Side-chain changes in a nanobody designed against a DUF3892 protein

The target was a DUF3892 domain-containing protein from Chloroflexota.

Target sequence: MGTKKLDGLVEAVRYGPDGDIVAVRMYERRGPTYSDSKIISREELVKRLKKGQTIVAGERKMYLASTFQVRFPIRLAGEKGREKLVTTQETPPPHDQLDGVPVF

Starting nanobody, numbered sequentially along the chain: QVQLQESGGGLVQPGGSLRLSCAASGSISSPDYIGWYRQAPGKQREPVAISLSEDLMVYAEPVKGRFTISRDNAQNKVYLQMNSLKPEDTAVYYCWLDQRRVYKNSWGQGTQVTVSS

All structures and binding outcomes described here were predicted computationally, and none was measured.

The first round combined V58Y in CDR2 with W96E in CDR3, and predicted affinity was lower than for the starting design, the initial baseline. The binder's V58 had rested against target V70, and W96 against target P73 and R75. The variant could not be placed reliably on the target. Glutamate might have paired with R75, but it lacks tryptophan's broad ring, and tyrosine may have been too bulky at 58.

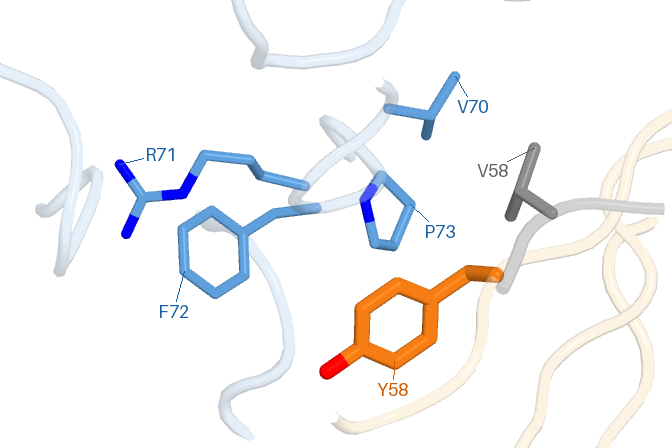
V58Y near target V70, R71, F72 and P73, with the old side chain gray, the new one orange and the target blue. Each close-up shows one of several predicted models, with close polar atoms joined by dashes; the text goes by what most predictions agree on, which may be fewer bonds.

Y33R in CDR1 and L52R in CDR2 came next, and computed binding fell sharply. Both original side chains had touched target P73, with L52 also reaching target T54. No dependable complex emerged. A proline ring favors nonpolar neighbors, so surrounding it with positive charges near target R75 was plausibly costly.

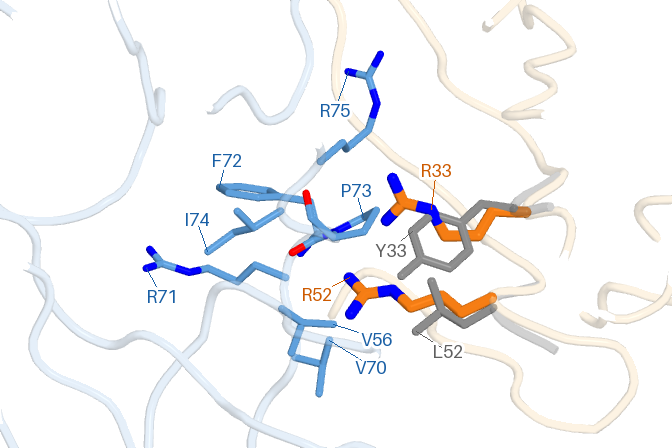
Y33R and L52R, overlaid on the earlier pose, near target F72, P73 and R75.

In the third round, the CDR3 pair R100Q and Y103T was predicted to impair binding. R100 had hydrogen-bonded to the target backbone at L49, G52 and Q53, while Y103 lay across target L76, A77, K80 and E83. Both replacements were smaller and may have lacked the reach or surface to compensate, though the uncertain pose left this unresolved.

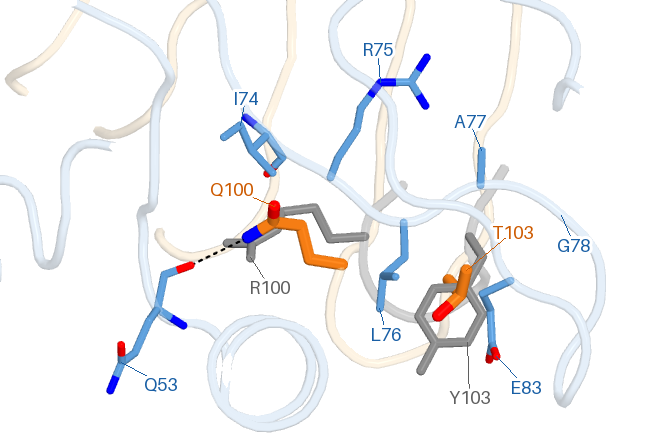
R100Q and Y103T near target Q53, L76, A77 and E83.

Y103V, made alone, was expected to enhance affinity greatly, and it became the baseline. Valine kept the contacts with target L76 and A77 and gave up K80 and E83. The pose shifted, so that the binder's framework Y37 gained a hydrogen bond to the backbone of target T88, and framework P47 also met T88. Meanwhile, binder L52 lost target T54, L56 loosened from target L6, and D98 stopped packing against target R75 but kept its salt bridge. A compact hydrophobic residue probably suited this strand and let the framework settle closer.

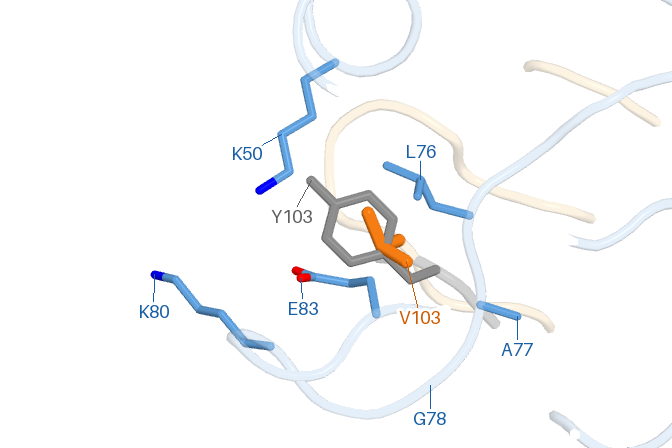
Y103V beside target L76, A77, K80 and E83.

Round five paired Y33T with the CDR2 change L56F, which was predicted to be very damaging. Binder L56 had only grazed target L6, T54 and V70, whereas Y33 sat against target P73. The model found no convincing arrangement. Losing the ring over the proline was one possible cause, and adding bulk at 56 another.

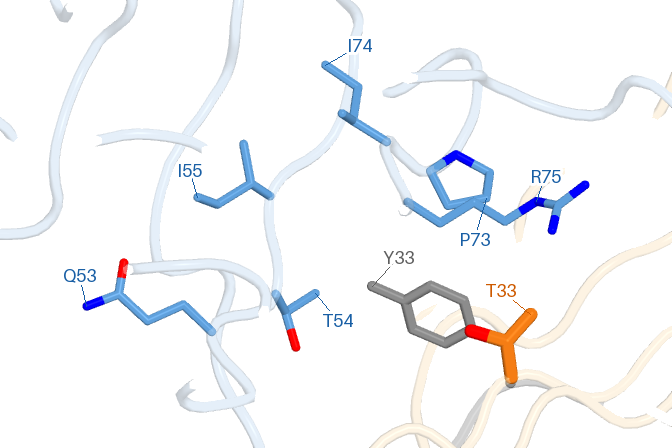
Y33T, overlaid on the earlier pose, near target T54, P73 and R75.

With Y33W alone, predicted affinity was much lower. The tyrosine's contact with target P73 gave way to an uncertain binding mode. Since tryptophan is also aromatic, the site apparently required something more particular, perhaps tyrosine's size or its hydroxyl.

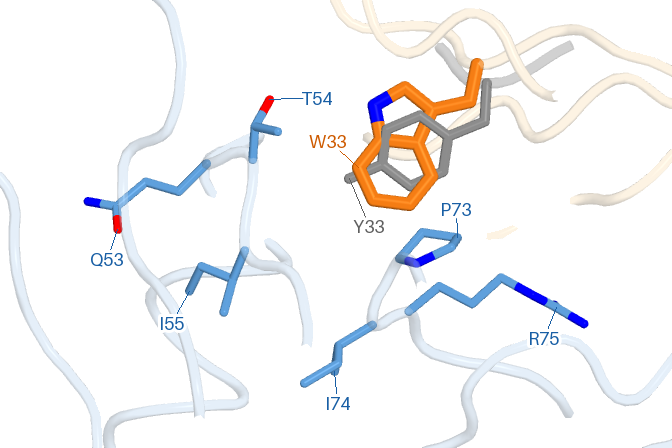
Y33W near target T54, P73 and R75.

The seventh round introduced D98F and V103Q in CDR3, and computed binding went down steeply. Phenylalanine could not retain the aspartate's salt bridge to target R75, and glutamine put a polar amide where valine had met target L76 and A77. Either could have explained why the complex was no longer well defined.

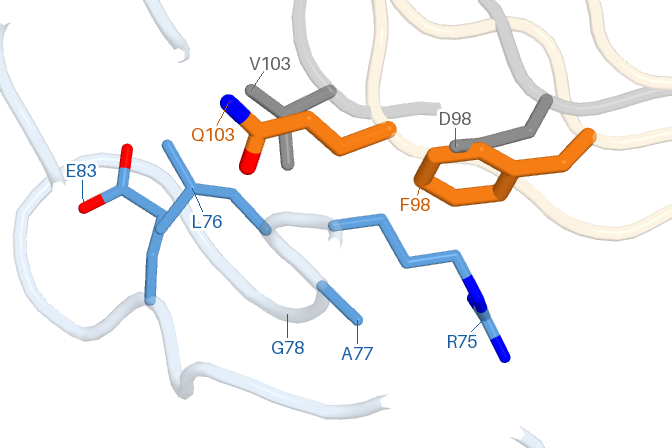
D98F and V103Q near target R75, L76 and A77.

Y33S together with L52A was expected to reduce affinity severely. Both baseline residues had covered target P73, and the variant had no trustworthy pose. Serine and alanine were probably too short to keep the proline buried.

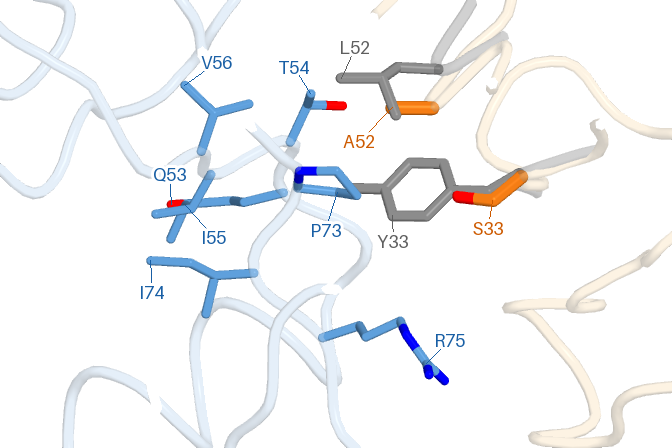
Y33S and L52A, overlaid on the earlier pose, around target T54 and P73.

Round nine tested S53Y in CDR2, and predicted affinity was lower. The serine had just brushed target K4. Tyrosine lay against K4 and target T54, and binder L56 regained target L6. These added contacts did not explain the decline.

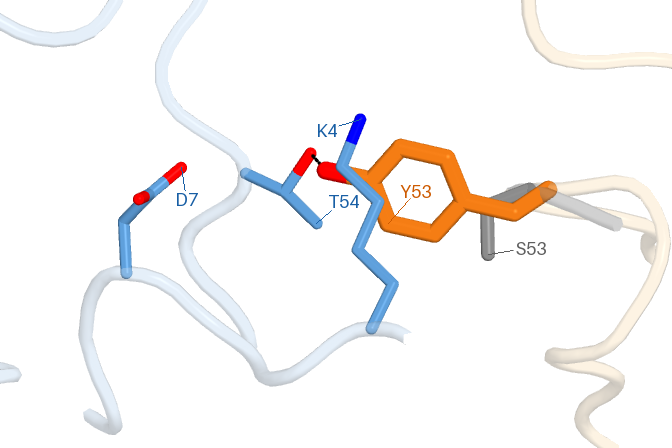
S53Y near target K4, D7 and T54.

The combination of S29R in CDR1 with R100Q was predicted to impair binding strongly. Binder position 29 made no lasting contact in either form. Q100 lay against target R75 and lacked the arginine's backbone hydrogen bonds to target G52 and Q53, while binder P31 came to touch G52. Those lost bonds were the likelier cause, although the changes were not separated.

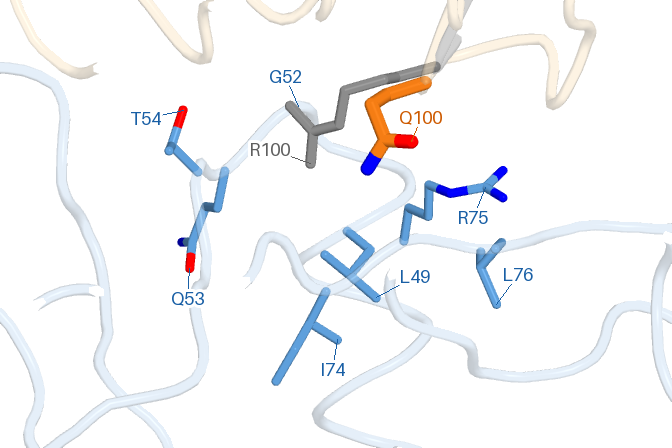
R100Q among target G52, Q53 and R75.

When S53Q was combined with R100Y, computed binding dropped far below the baseline. S53 had been marginal, near target K4, but R100 had held the target loop at G52 and Q53. No reliable pose was obtained. A rigid, neutral ring would be a poor substitute for a flexible cation donating hydrogen bonds to backbone carbonyls.

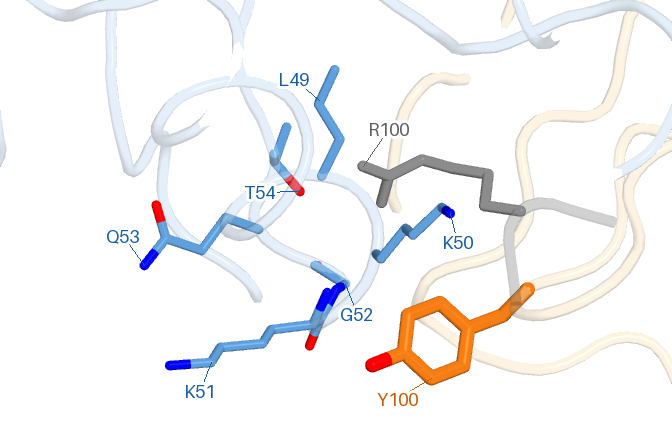
R100Y, overlaid on the earlier pose, near target G52, Q53 and T54.

The twelfth round, E54L in CDR2 with D98W, was predicted to be highly damaging. Binder E54 had scarcely reached target G2, and D98 had paired with target R75. The variant's placement was uncertain. Removing both acids may have cost attraction to this basic surface, or tryptophan may not have fitted.

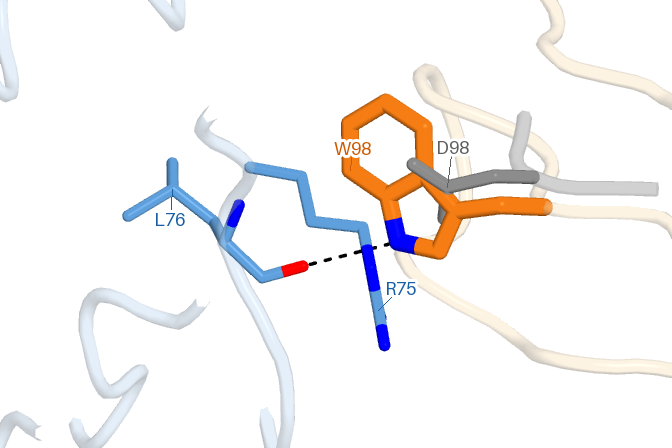
D98W beside target R75 and L76.

For L52I with R100F, predicted affinity was far lower, and the complex was poorly defined. Isoleucine branches nearer the backbone than leucine, which may have disturbed the fit against target P73. The phenylalanine side chain, for its part, could donate no hydrogen bonds to target G52 or Q53.

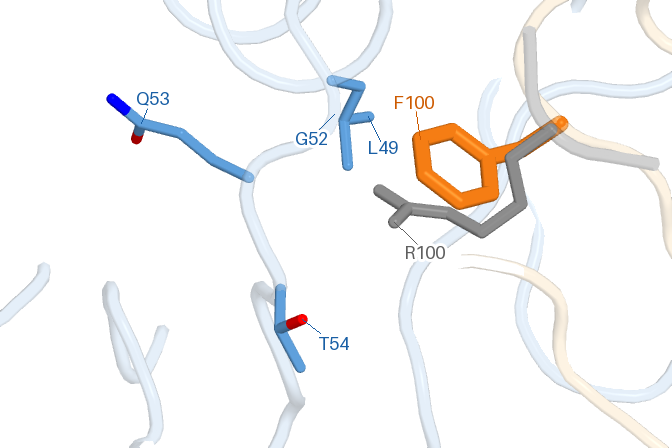
R100F near target L49, G52, Q53 and T54.

L56Y and D98P followed, and were expected to reduce affinity substantially. Tyrosine enlarged a residue that had only skimmed target L6, T54 and V70. Proline removed the charge facing target R75 and may have distorted CDR3. Without a credible pose, the loss could not be apportioned.

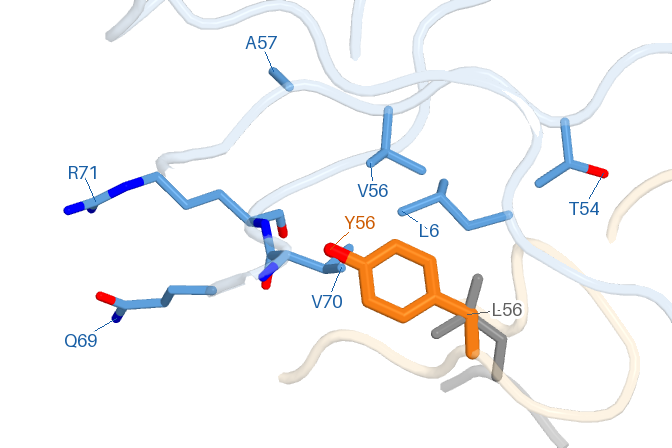
L56Y, overlaid on the earlier pose, near target L6, T54 and V70.

Round fifteen joined D98Y with R100K. The pair was predicted to improve binding and was carried forward as the baseline. Y98 exchanged the salt bridge for packing against target R75 and L76 and a hydrogen bond to the L76 backbone. K100 kept the positive charge and the backbone bond to target G52, and bonded to T54 in place of Q53. Binder P47 and I50 gained target F72 and L52 recovered target T54, while D55 lost target T3 and V58 lost target V70. The salt bridge thus appeared replaceable, although neither change could be credited alone.

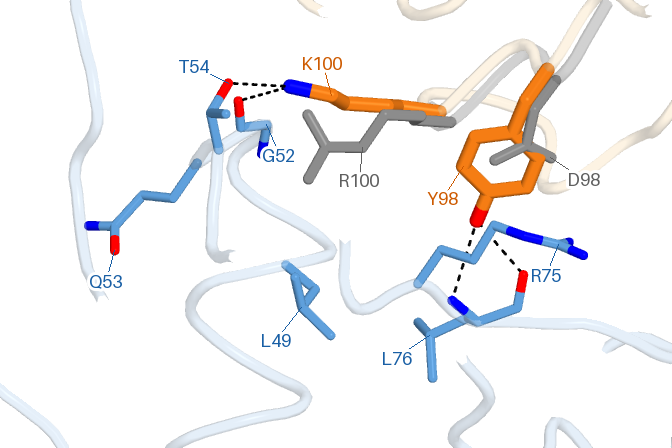
D98Y and R100K near target G52, T54, R75 and L76.

Y98F was then tried, and computed binding went down markedly. Phenylalanine still lay against target R75 but lost both the packing and the backbone hydrogen bond at target L76. Binder L52 also lost target T54, and N105 lost a hydrogen bond to R75. As the hydroxyl was the only chemical difference, it probably anchored the ring to the target strand.

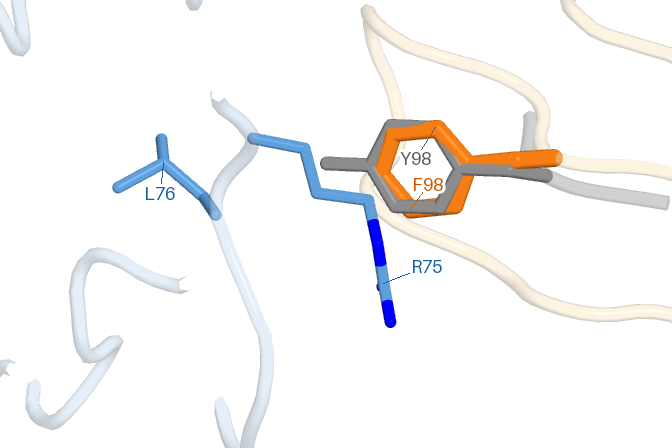
Y98F beside target R75 and L76.

The single change V58M was predicted to be very damaging. Valine had by then been resting on target R71 and F72. Methionine extended this to target V70 and P73, but binder P47 and I50 both lost F72. The longer side chain may have crowded its neighbors off that ring.

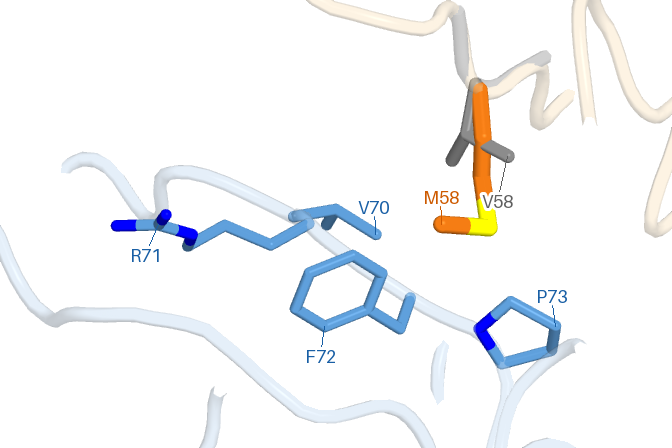
V58M along target V70, R71, F72 and P73.

In round eighteen, Y33N with L56F gave a much lower predicted affinity. Y33 had contacted target T54 and P73, and L56 target K4, but the variant could not be positioned with confidence. A small polar amide would cover the proline poorly, and the phenylalanine's share of the loss remained unknown.

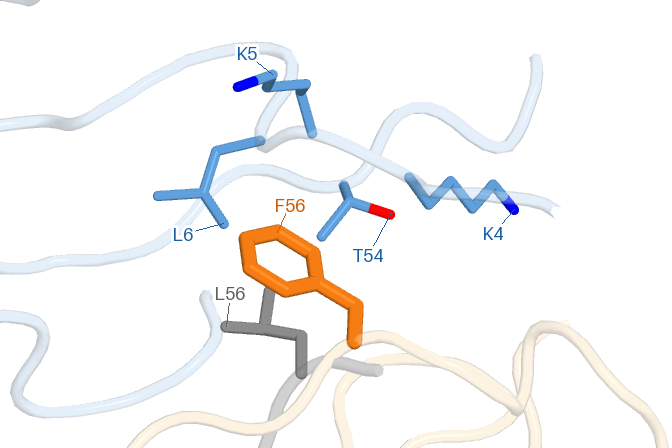
L56F near target K4, L6 and T54.

P31R in CDR1 with N105D in CDR3 was predicted to be advantageous, and the pair was retained. Binder position 31 had no persistent contact before or after. N105 had hydrogen-bonded to target R75, whereas D105 only lightly approached target R75 and E90, and binder V103 lost target A77. The contacts did not account for the gain, which might have come from longer-range electrostatics or altered loop conformation.

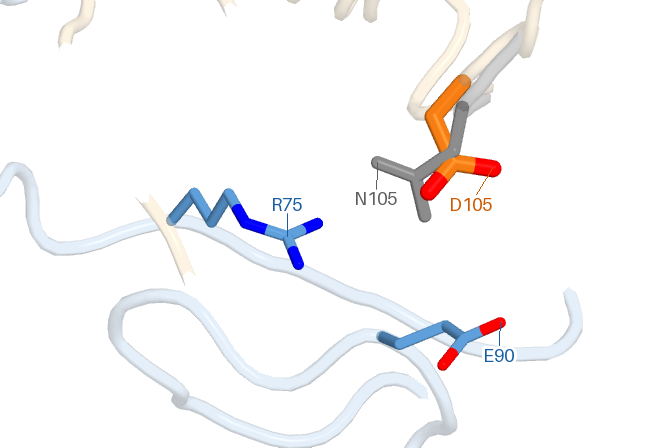
N105D near target R75 and E90.

That variant was the best overall. It carried P31R, D98Y, R100K, Y103V and N105D, had a confidently modelled interface, and was predicted to bind far better than the starting design.

Final sequence: QVQLQESGGGLVQPGGSLRLSCAASGSISSRDYIGWYRQAPGKQREPVAISLSEDLMVYAEPVKGRFTISRDNAQNKVYLQMNSLKPEDTAVYYCWLYQKRVVKDSWGQGTQVTVSS

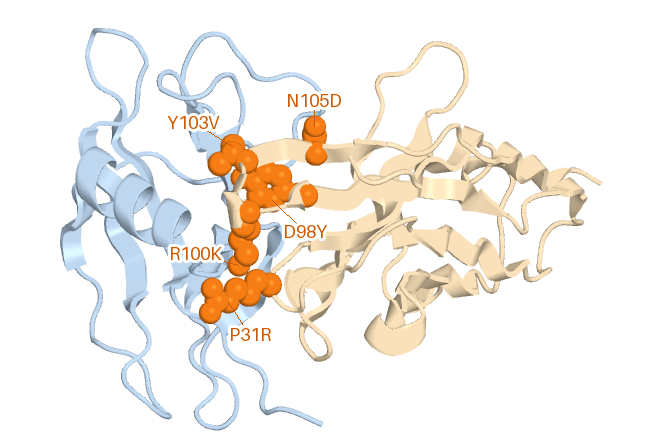
The final complex, with the target pale blue, the binder pale orange and the side chains that differ from the start as orange spheres.

Taken together, the predictions favored close, largely nonpolar coverage of target F72 and P73 by binder Y33, P47, I50, L52 and V58, with L56 alongside on target K4 and L6. Along the target's R75 and L76 strand, they favored W96, a tyrosine at 98 able to hydrogen-bond to the backbone, and a compact hydrophobic valine at 103. The target's G52 loop was best served by a long cationic donor at 100, either lysine or arginine. Framework Y37, R45 and W107 held target T88 and E90, although these positions were never varied.

The predictions disfavored every variant that replaced Y33, removal of the hydroxyl at 98, and larger residues at 58 or an aromatic one at 53. Variants with aromatic residues at 56, neutral ones at 100 or polar ones at 103 also had lower predicted affinity, but always in the company of another change. Extra contacts alone were a poor guide, and the models favored side chains that fitted while preserving the packing and backbone hydrogen bonds around them.